# Substitutions in a minibinder against a pyridine nucleotide-disulphide oxidoreductase

The target was a pyridine nucleotide-disulphide oxidoreductase from Acidobacteriaceae.

Target sequence: MSAFSSLLRTDVLVIGGGPAGLAAAIALRQRGVDVTVVEARPASIDKACGEGLMPEALTALERLGILLDARDGVPFRGIHFEDVKTRVEAVFPSRPGLGVRRLRLHERLRARAEEVGAHLLWETRCQLAGPQSALVNGEEIRFRVLVGADGQASQVRAWAGLDACRVDRVRYGFRRHYQIEPWTDRVEVHWAERGQLYITPVAEDCVCVAFVGREPMREDEPWQPHFPWVEERIGNAAECSVPRGALSATRVLREVERGSSVALLGDAAGSVDAVTGEGLAGCFQQAEALAAAVVSNDLEAYASTHRAISRLPHRMAALLLLMDRYPALQQRALQALAARPHLFEELLAVHVGERGLPRFALERGPQLCLGLLMASSY

Starting binder sequence: MTLYEAYERGKENLEGYEELLRFIMKYTEDEFTDAMDELPEDKRIDLFELILYGPGDNIEALIEFIEKN

The two are predicted to dock like this:
């Protein structure tokens, strides 16, 4: 008898067993809510991403009961920006981030969800039947709240009529791994006209390389001609994974909940472009807000908190995406940051939530604004 | 004209915004910092955001100025 056939009812049904769905299950279980997660794929999910967990993502994971350390990945102290002429670096104000393979992160989330007593149904299809019922492998399960954590092409979002967007835009990326000892203790973001190349240390002998741009990429699209200074560093190192493609979406839904009975989470609820590196931090924070709102039976509170969590990342992403589109701005921005000690560090502190944007504007706004206006394009 | 007056014109439309940016570029860094400090805090924050995000959420307004100048 399958584990599925023993479940006729759950308080919360979560569709999707990626990081968002697992985080929601953990947060719900921490509050004593009965939860069942249904995922069509096997219990080991890989997805193309840059594999760098920002400091606030680690802090959110710790609230979920997951403490990652050097056994899980490689710490990085901050961020490095570079183009053909200019480089600038900054360290995080309080704690490092961690470069973690996506499969390892998923394993840790899955193990924790099992530990706290979530019911996880892998390789299991779900068909939504009504507001509080679904067919799971042909058998009915009843629930009070439905959570859509089923990704960019969310079935739950479409079913609930929550597809209306204020913003809907994509970029394209491919992620690879190279067998080489990391040369850096930063996540590096390299800027060229074709796009960005991200370098994340993920093991003693492995770096993750993600190439992201506005135009579609083929699986065999070379990044090397656009980043010869990175090609020189990687040299003849062997690729040590299957390359994986993904969309990097900027998506802002008009609504993320309906009737205090359906809520969306993670990419199903919208997304900030990967250029910020903040997607998972937001997702984990949103999972906690969702769990609290389920307990209080007030998903409008979740929708409000979801918007608040997303606001700063979207504003930061908007500027970085203009740098992607307009080389003149990108070149001026790097020069402005390079010319003024600590400006990039303080901006990074804003980015990770350790400095308020209003205080940054008051104390450093003049320097940033003049730096952009007075620099030159090359 | 004062920085506050330039700000008020700059938030109205793209022409005023370009005038605001040209006005700001006439300052040295110290002079601009001093002019900003004479504004109320809420206006300093508003001006910072106007420069970066443009009038009426026209986030590309800064780019248009940069490419012209």
């Amino acid at each position: 008898m399958s584990a599925f056939s023993s479940l006729l009812r759950t308080d919360v049904l979560v569709i999707g067993g990626g990081p968002a769905g697992l985080a929601a299950a953990i947060a719900l279980r921490q509050r004593g809510v009965d939860v069942t997660v249904v995922e069509a794929r096997p219990a080991s999910i890989d997805k193309a991403c840059g594999e760098g967990l920002m400091p606030e993502a680690l802090t959110a994971l710790e609230r979920l009961g997951i403490l990652l350390d050097a056994r899980d990945g490689v710490p990085f102290r901050g961020i490095h920006f570079e183009d053909v002429k200019t480089r600038v670096e900054a360290v995080f104000p309080s704690r490092p981030g961690l470069g973690v393979r996506r499969l390892r992160l998923h394993e840790r989330l899955r193990a924790r969800a099992e530990e706290v007593g979530a019911h996880l149904l892998w390789e299991t299809r779900c068909q939504l039947a009504g507001p509080q019922s679904a067919l799971v492998n042909g058998e009915e399960i009843r629930f009070r709240v439905l959570v859509g954590a089923d990704g960019q092409a969310s079935q739950v979002r479409a079913w609930a009529g929550l597809d209306a967007c204020r913003v809907d835009r994509v970029r394209y990326g491919f992620r690879r791994h190279y067998q080489i000892e990391p040369w850096t203790d930063r996540v590096e973001v390299h800027w060229a006209e074709r796009g960005q190349l991200y370098i994340t240390p993920v093991a003693e002998d492995c770096v993750c390389v993600a190439f992201v741009g506005r135009e579609p990429m083929r699986e065999d699209e070379p990044w090397q001609p656009h980043f010869p200074w990175v090609e020189e560093r990687i040299g003849n190192a062997a690729e040590c994974s299957v390359p994986r493609g993904a969309l990097s979406a900027t998506r802002v839904l008009r609504e993320v909940e309906r009737g205090s009975s359906v809520a969306l989470l993670g990419d199903a609820a919208g997304s900030v472009d990967a250029v910020t590196g903040e997607g998972l931090a937001g997702c984990f924070q949103q999972a906690e807000a969702l769990a609290a709102a389920v307990v209080s039976n007030d998903l409008e509170a979740y929708a409000s908190t979801h918007r608040a969590i997303s606001r700063l990342p979207h504003r930061m992403a908007a500027l970085l995406l203009l740098m992607d589109r307009y080389p003149a701005l990108q070149q001026r921005a790097l020069q402005a940051l390079a010319a003024r000690p600590h400006l990039f560090e303080e901006l990074l502190a804003v980015h990770v939530g350790e400095r308020g944007l209003p205080r940054f504007a008051l104390e450093r706004g003049p320097q940033l604004c003049l730096g952009l206006l007075m620099a030159s394009s090359y | 004209m004062t920085l506050y007056e330039a700000y008020e014109r700059g938030k109205e439309n793209l022409e005023g915004y370009e005038e605001l940016l040209r006005f700001i570029m006439k300052y040295t860094e110290d002079e601009f910092t001093d002019a900003m400090d004479e504004l109320p805090e809420d206006k300093r924050i508003d001006l910072f955001e106007l420069i970066l995000y443009g009038p009426g959420d026209n986030i590309e307004a800064l780019i248009e100025f940069i490419e012209k100048n």

All structures and outcomes here were predicted rather than measured, and real binding may differ.

## M25F

The starting binder served as the first template, the best design so far against which a variant was judged. Its M25, in helix 2, rested against the target's L373 and M374 and was changed to phenylalanine. The predicted affinity conferred by M25F trailed that of the template by a wide margin.

The design could not be placed reliably on the target, leaving no new contacts to interpret. A rigid ring may have been unable to fit where flexible methionine could bend.

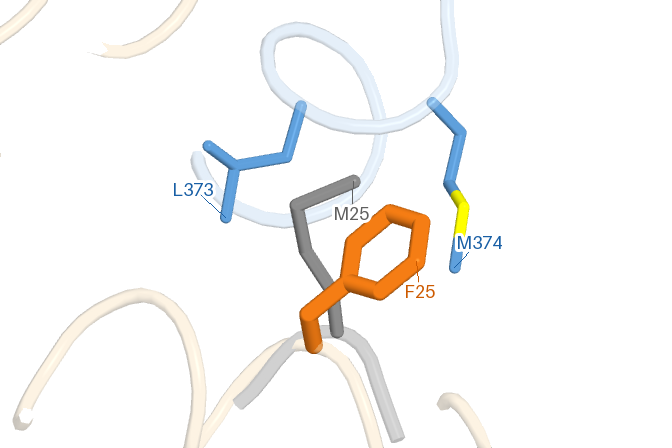
M25F beside target L373 and M374, with the old side chain in gray, the new one in orange and target residues in blue. Throughout, dashed lines are the polar contacts of just the one model drawn; the discussion ignores those that don't recur across predictions.

## T28V

Binder T28, a loop residue that only grazed the target's L370, was replaced with valine. As long as T28V was included, the binder was expected to underperform the template severely.

No dependable binding pose emerged. Valine resembles threonine in shape but lacks its hydroxyl, so the loop may have needed that group to hold its conformation. The faint target contact did not explain the loss.

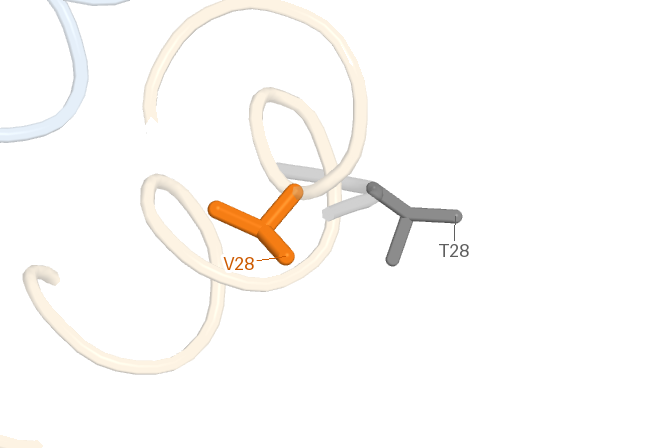
T28V, with the variant laid onto the template's pose and no target residue near enough to draw.

## L52H

In binder helix 4, L52 lay against the target's L319 and was exchanged for histidine. The prediction marked L52H as strongly affinity-reducing.

The binder's position on the target became uncertain. Histidine's polar ring was probably a poor partner for a leucine, since burying it costs hydrogen bonds to water. The starting binder remained the template.

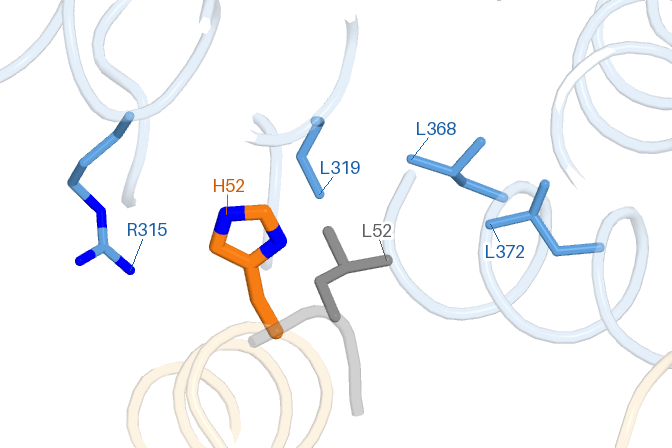
L52H laid onto the template's pose, with target R315, L319, L368 and L372.

## M36F

Phenylalanine next replaced M36, which touched the target's P366 from binder helix 3. The modelled affinity with M36F far exceeded that of the template.

F36 kept the contact with P366 and also reached the target's L362. Aromatic rings stack well on proline, and the broader side chain likely covered this nonpolar patch more fully. The same exchange had fared badly at position 25, a reminder that a substitution's value depends on its surroundings. M36F was carried forward.

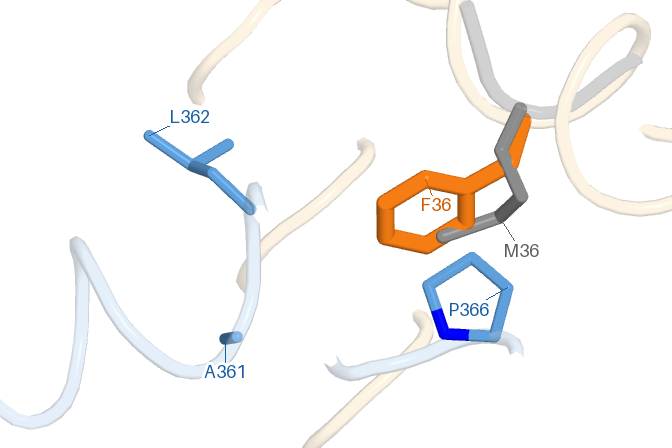
M36F with target A361, L362 and P366.

## K26T

K26, in binder helix 2, had no consistent contact with the target and was changed to threonine. With K26T included, the binder was predicted to outbind the template.

T26 made no lasting contact either, so the contacts did not account for the gain. An indirect effect on the binder's shape or charge was possible. The template now carried M36F and K26T.

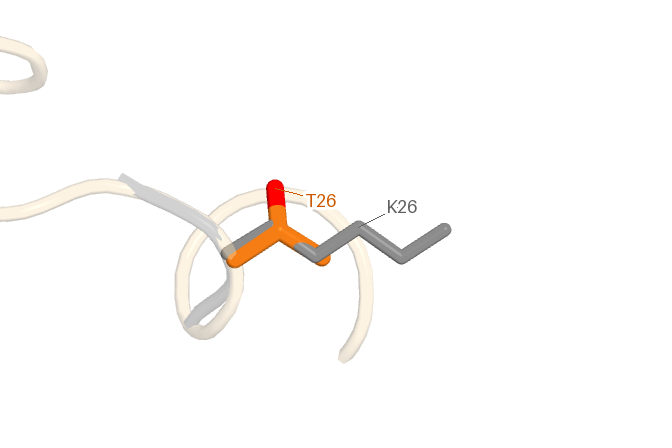
K26T, with no target residue close enough to show.

## I66L

Binder I66, in helix 5, leaned on the target's R332 and was swapped for its isomer, leucine. I66L was computed to be roughly affinity-neutral.

L66 retained R332 and added the target's L373, while binder I63 picked up the target's A328. Moving the side chain's branch apparently rearranged the packing without improving it overall. The template kept I66.

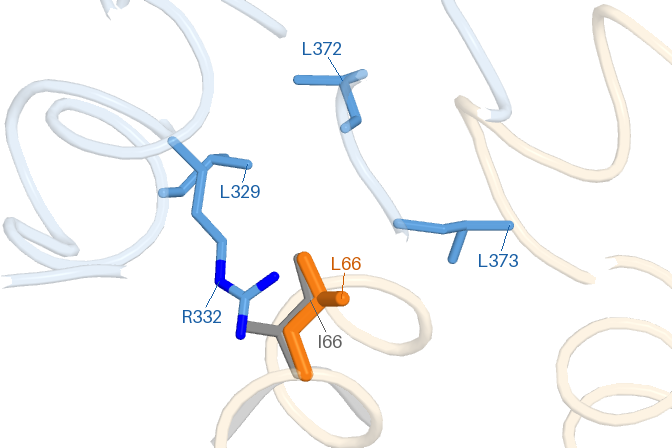
I66L among target L329, R332, L372 and L373.

## I66E

The same I66, still resting on the target's R332, was then changed to glutamate. The expected affinity with I66E fell far short of the template's.

E66 did not pair with R332. It instead lay against the target's R325 and formed a salt bridge there, while binder E60 lost its own bridge to that arginine. The new charge seemed to favor a shifted pose, trading one ion pair for another and giving up nonpolar packing. The substitution was dropped.

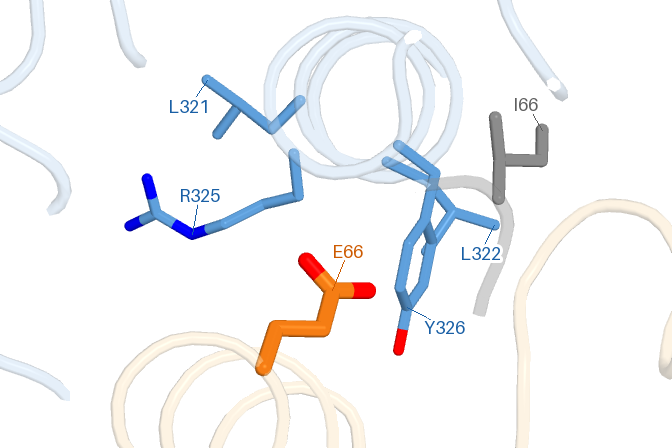
I66E with target L321, L322, R325 and Y326, the template binder laid onto the new pose.

## E41V

E41, in binder helix 4, touched the target's L362 and was replaced with valine. A binder carrying E41V was predicted to track the template closely.

V41 met the same leucine. The contact probably required only a little hydrocarbon, which glutamate's stem already supplied. E41 stayed in the template.

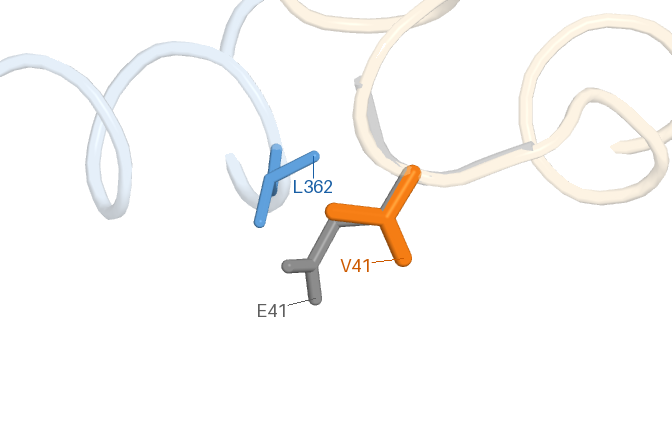
E41V next to target L362.

## E41M and I45F

This design combined E41M and I45F in binder helix 4. Both old residues touched the target's L362, and I45 also met its P358. Together, the substitutions were predicted to be affinity-reducing.

M41 stayed on L362. F45 left it, kept P358 and reached the target's L357 and A361, and binder F48 also gained L357. The larger ring may have disturbed the fit of the helix, but neither substitution was tried alone, so the loss could not be assigned to one. Neither was kept.

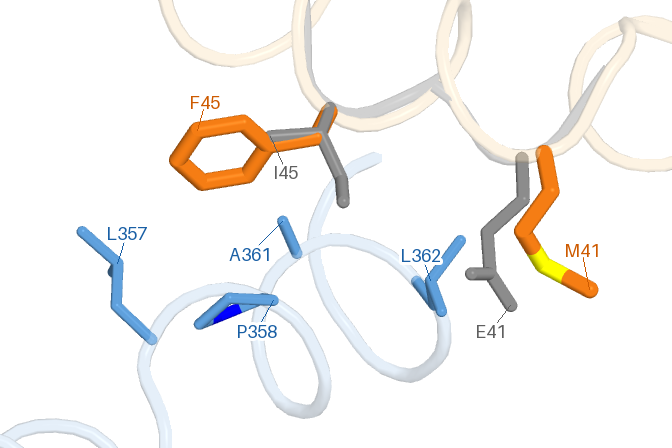
I45F and E41M with target L357, P358, A361 and L362.

## I63A and I66L

In binder helix 5, I63A was paired with I66L. Beforehand, I63 sat against the target's Y326 and L329, and I66 against its R332. The computed affinity conferred by the pair exceeded that of the template.

A63 kept both neighbors, and L66 spanned the target's L329, R332 and L373. Binder E64 and E67 came into contact with Y326, and E67 hydrogen-bonded to the backbone of the target's A328, although binder I59 lost touch with the target's A318.

Because I66L alone had made little difference, the gain appeared to need I63A, either by itself or in concert with leucine. The smaller side chain plausibly let helix 5 settle closer to the target. Both substitutions joined the template.

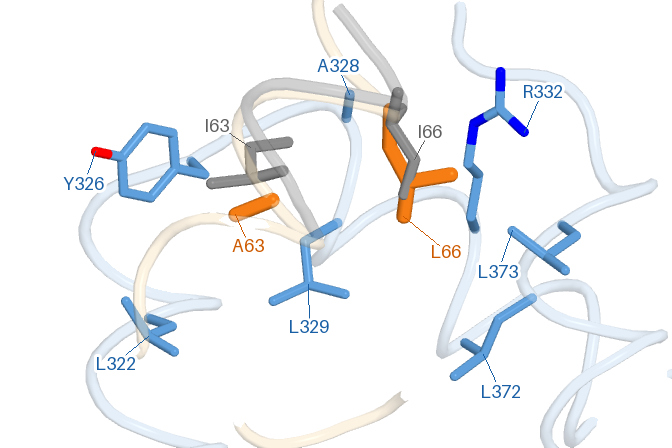
I63A and I66L with target L322, Y326, A328, L329, R332, L372 and L373.

## E64D

Binder E64, now lying against the target's Y326 from helix 5, was shortened to aspartate. With E64D in place, the binder was expected to keep pace with the template.

D64 only brushed Y326, suggesting that this particular contact contributed little. The template was unchanged.

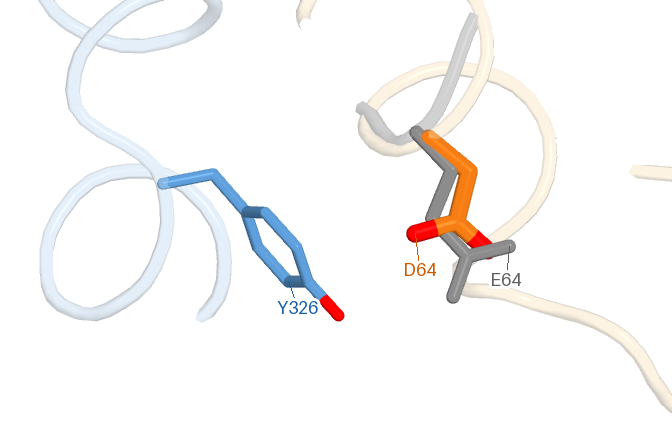
E64D beside target Y326.

## Y27F

Y27, a binder loop residue in marginal contact with the target's L370, lost its hydroxyl through a change to phenylalanine. The prediction classed Y27F as essentially affinity-neutral.

F27 likewise just skimmed L370, and binder F36 lost contact with the target's L362. The hydroxyl seemed unimportant at this edge of the interface. Y27 was retained.

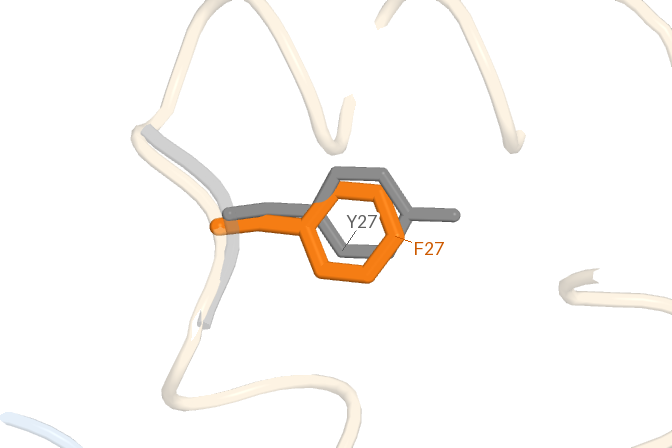
Y27F, with no target residue within drawing distance.

## F36W

F36, covering the target's L362 and P366 from binder helix 3, was enlarged to tryptophan. The modelled affinity conferred by F36W about equalled that of the template.

W36 held on to P366 but exchanged L362 for the target's G365. Either aromatic side chain apparently suited the proline, with no benefit from extra bulk. F36 remained.

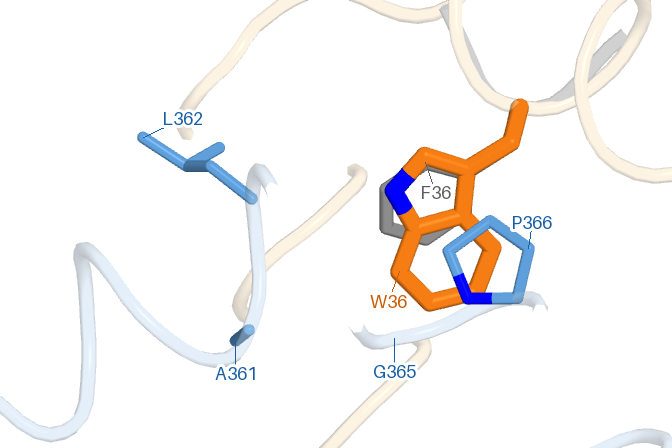
F36W with target A361, L362, G365 and P366.

## M25R and E60D

This design joined M25R in binder helix 2 with E60D in helix 5. M25 touched the target's L373 and M374. E60 formed a salt bridge with the target's R325, and both rested on and hydrogen-bonded to its Y326. As long as both substitutions were included, the binder was predicted to stay level with the template.

R25 kept methionine's partners and added a hydrogen bond to the backbone of L373, but brought its positive charge near the target's R332. D60 preserved the interactions of E60. Elsewhere, binder F36 lost the target's L362, and binder N69 lost a backbone hydrogen bond to R332.

Arginine's flexible stem may have stood in for methionine as phenylalanine could not, with gains and losses cancelling, though the two substitutions were not tried separately. Neither was carried forward.

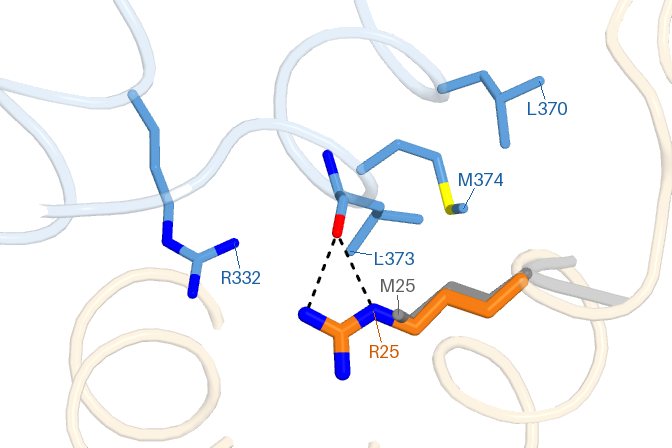
M25R with target R332, L370, L373 and M374.

## The design carrying K26T, M36F, I63A and I66L

The best design overall combined these four substitutions. It was predicted to bind far better than the starting binder, with a confidently modelled interface.

Final binder sequence: MTLYEAYERGKENLEGYEELLRFIMTYTEDEFTDAFDELPEDKRIDLFELILYGPGDNIEALAEFLEKN

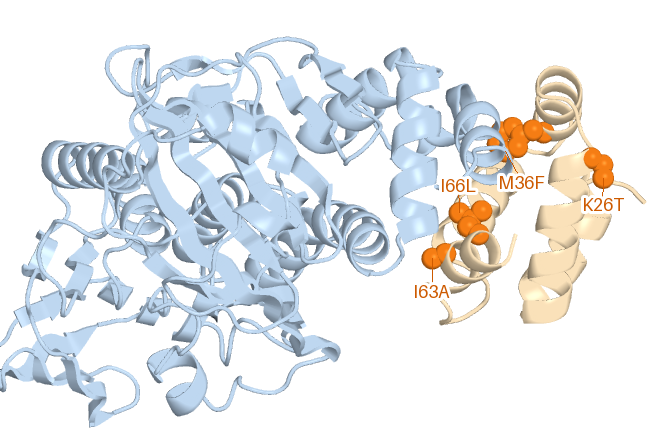
The whole final complex, with the target in pale blue, the binder in pale orange and side chains that differ from the start as orange spheres.

## What the predictions favored

The predictions favored a nonpolar binder face laid across the target's helices. Binder F48 sat among target L357, F360, A361, G365, L368 and C369. Binder L21, I24, M25, F65 and L66 gathered around target L373, while binder F32 and F36 covered target P366, and binder L52 and Y53 met target L319. Salt bridges from binder E29, E49 and E60 reached target R340, R315 and R325, respectively. Many of these positions were never varied, so their roles were inferred from contacts alone.

Among the binder positions that were varied, the predictions favored an aromatic ring at 36, a small residue at 63 alongside leucine at 66, and a long, flexible side chain at 25. They also preferred leucine at 52 and threonine at 26 and 28, although the threonines made little or no target contact. Positions 27, 41 and 64 tolerated the single substitutions tried, without gain.

The changes to avoid were a rigid ring at 25, valine at 28, a polar ring at 52, a negative charge at 66, and E41M combined with I45F. Added contacts did not reliably raise predicted affinity, and making room at one position could help, just as filling it did at another.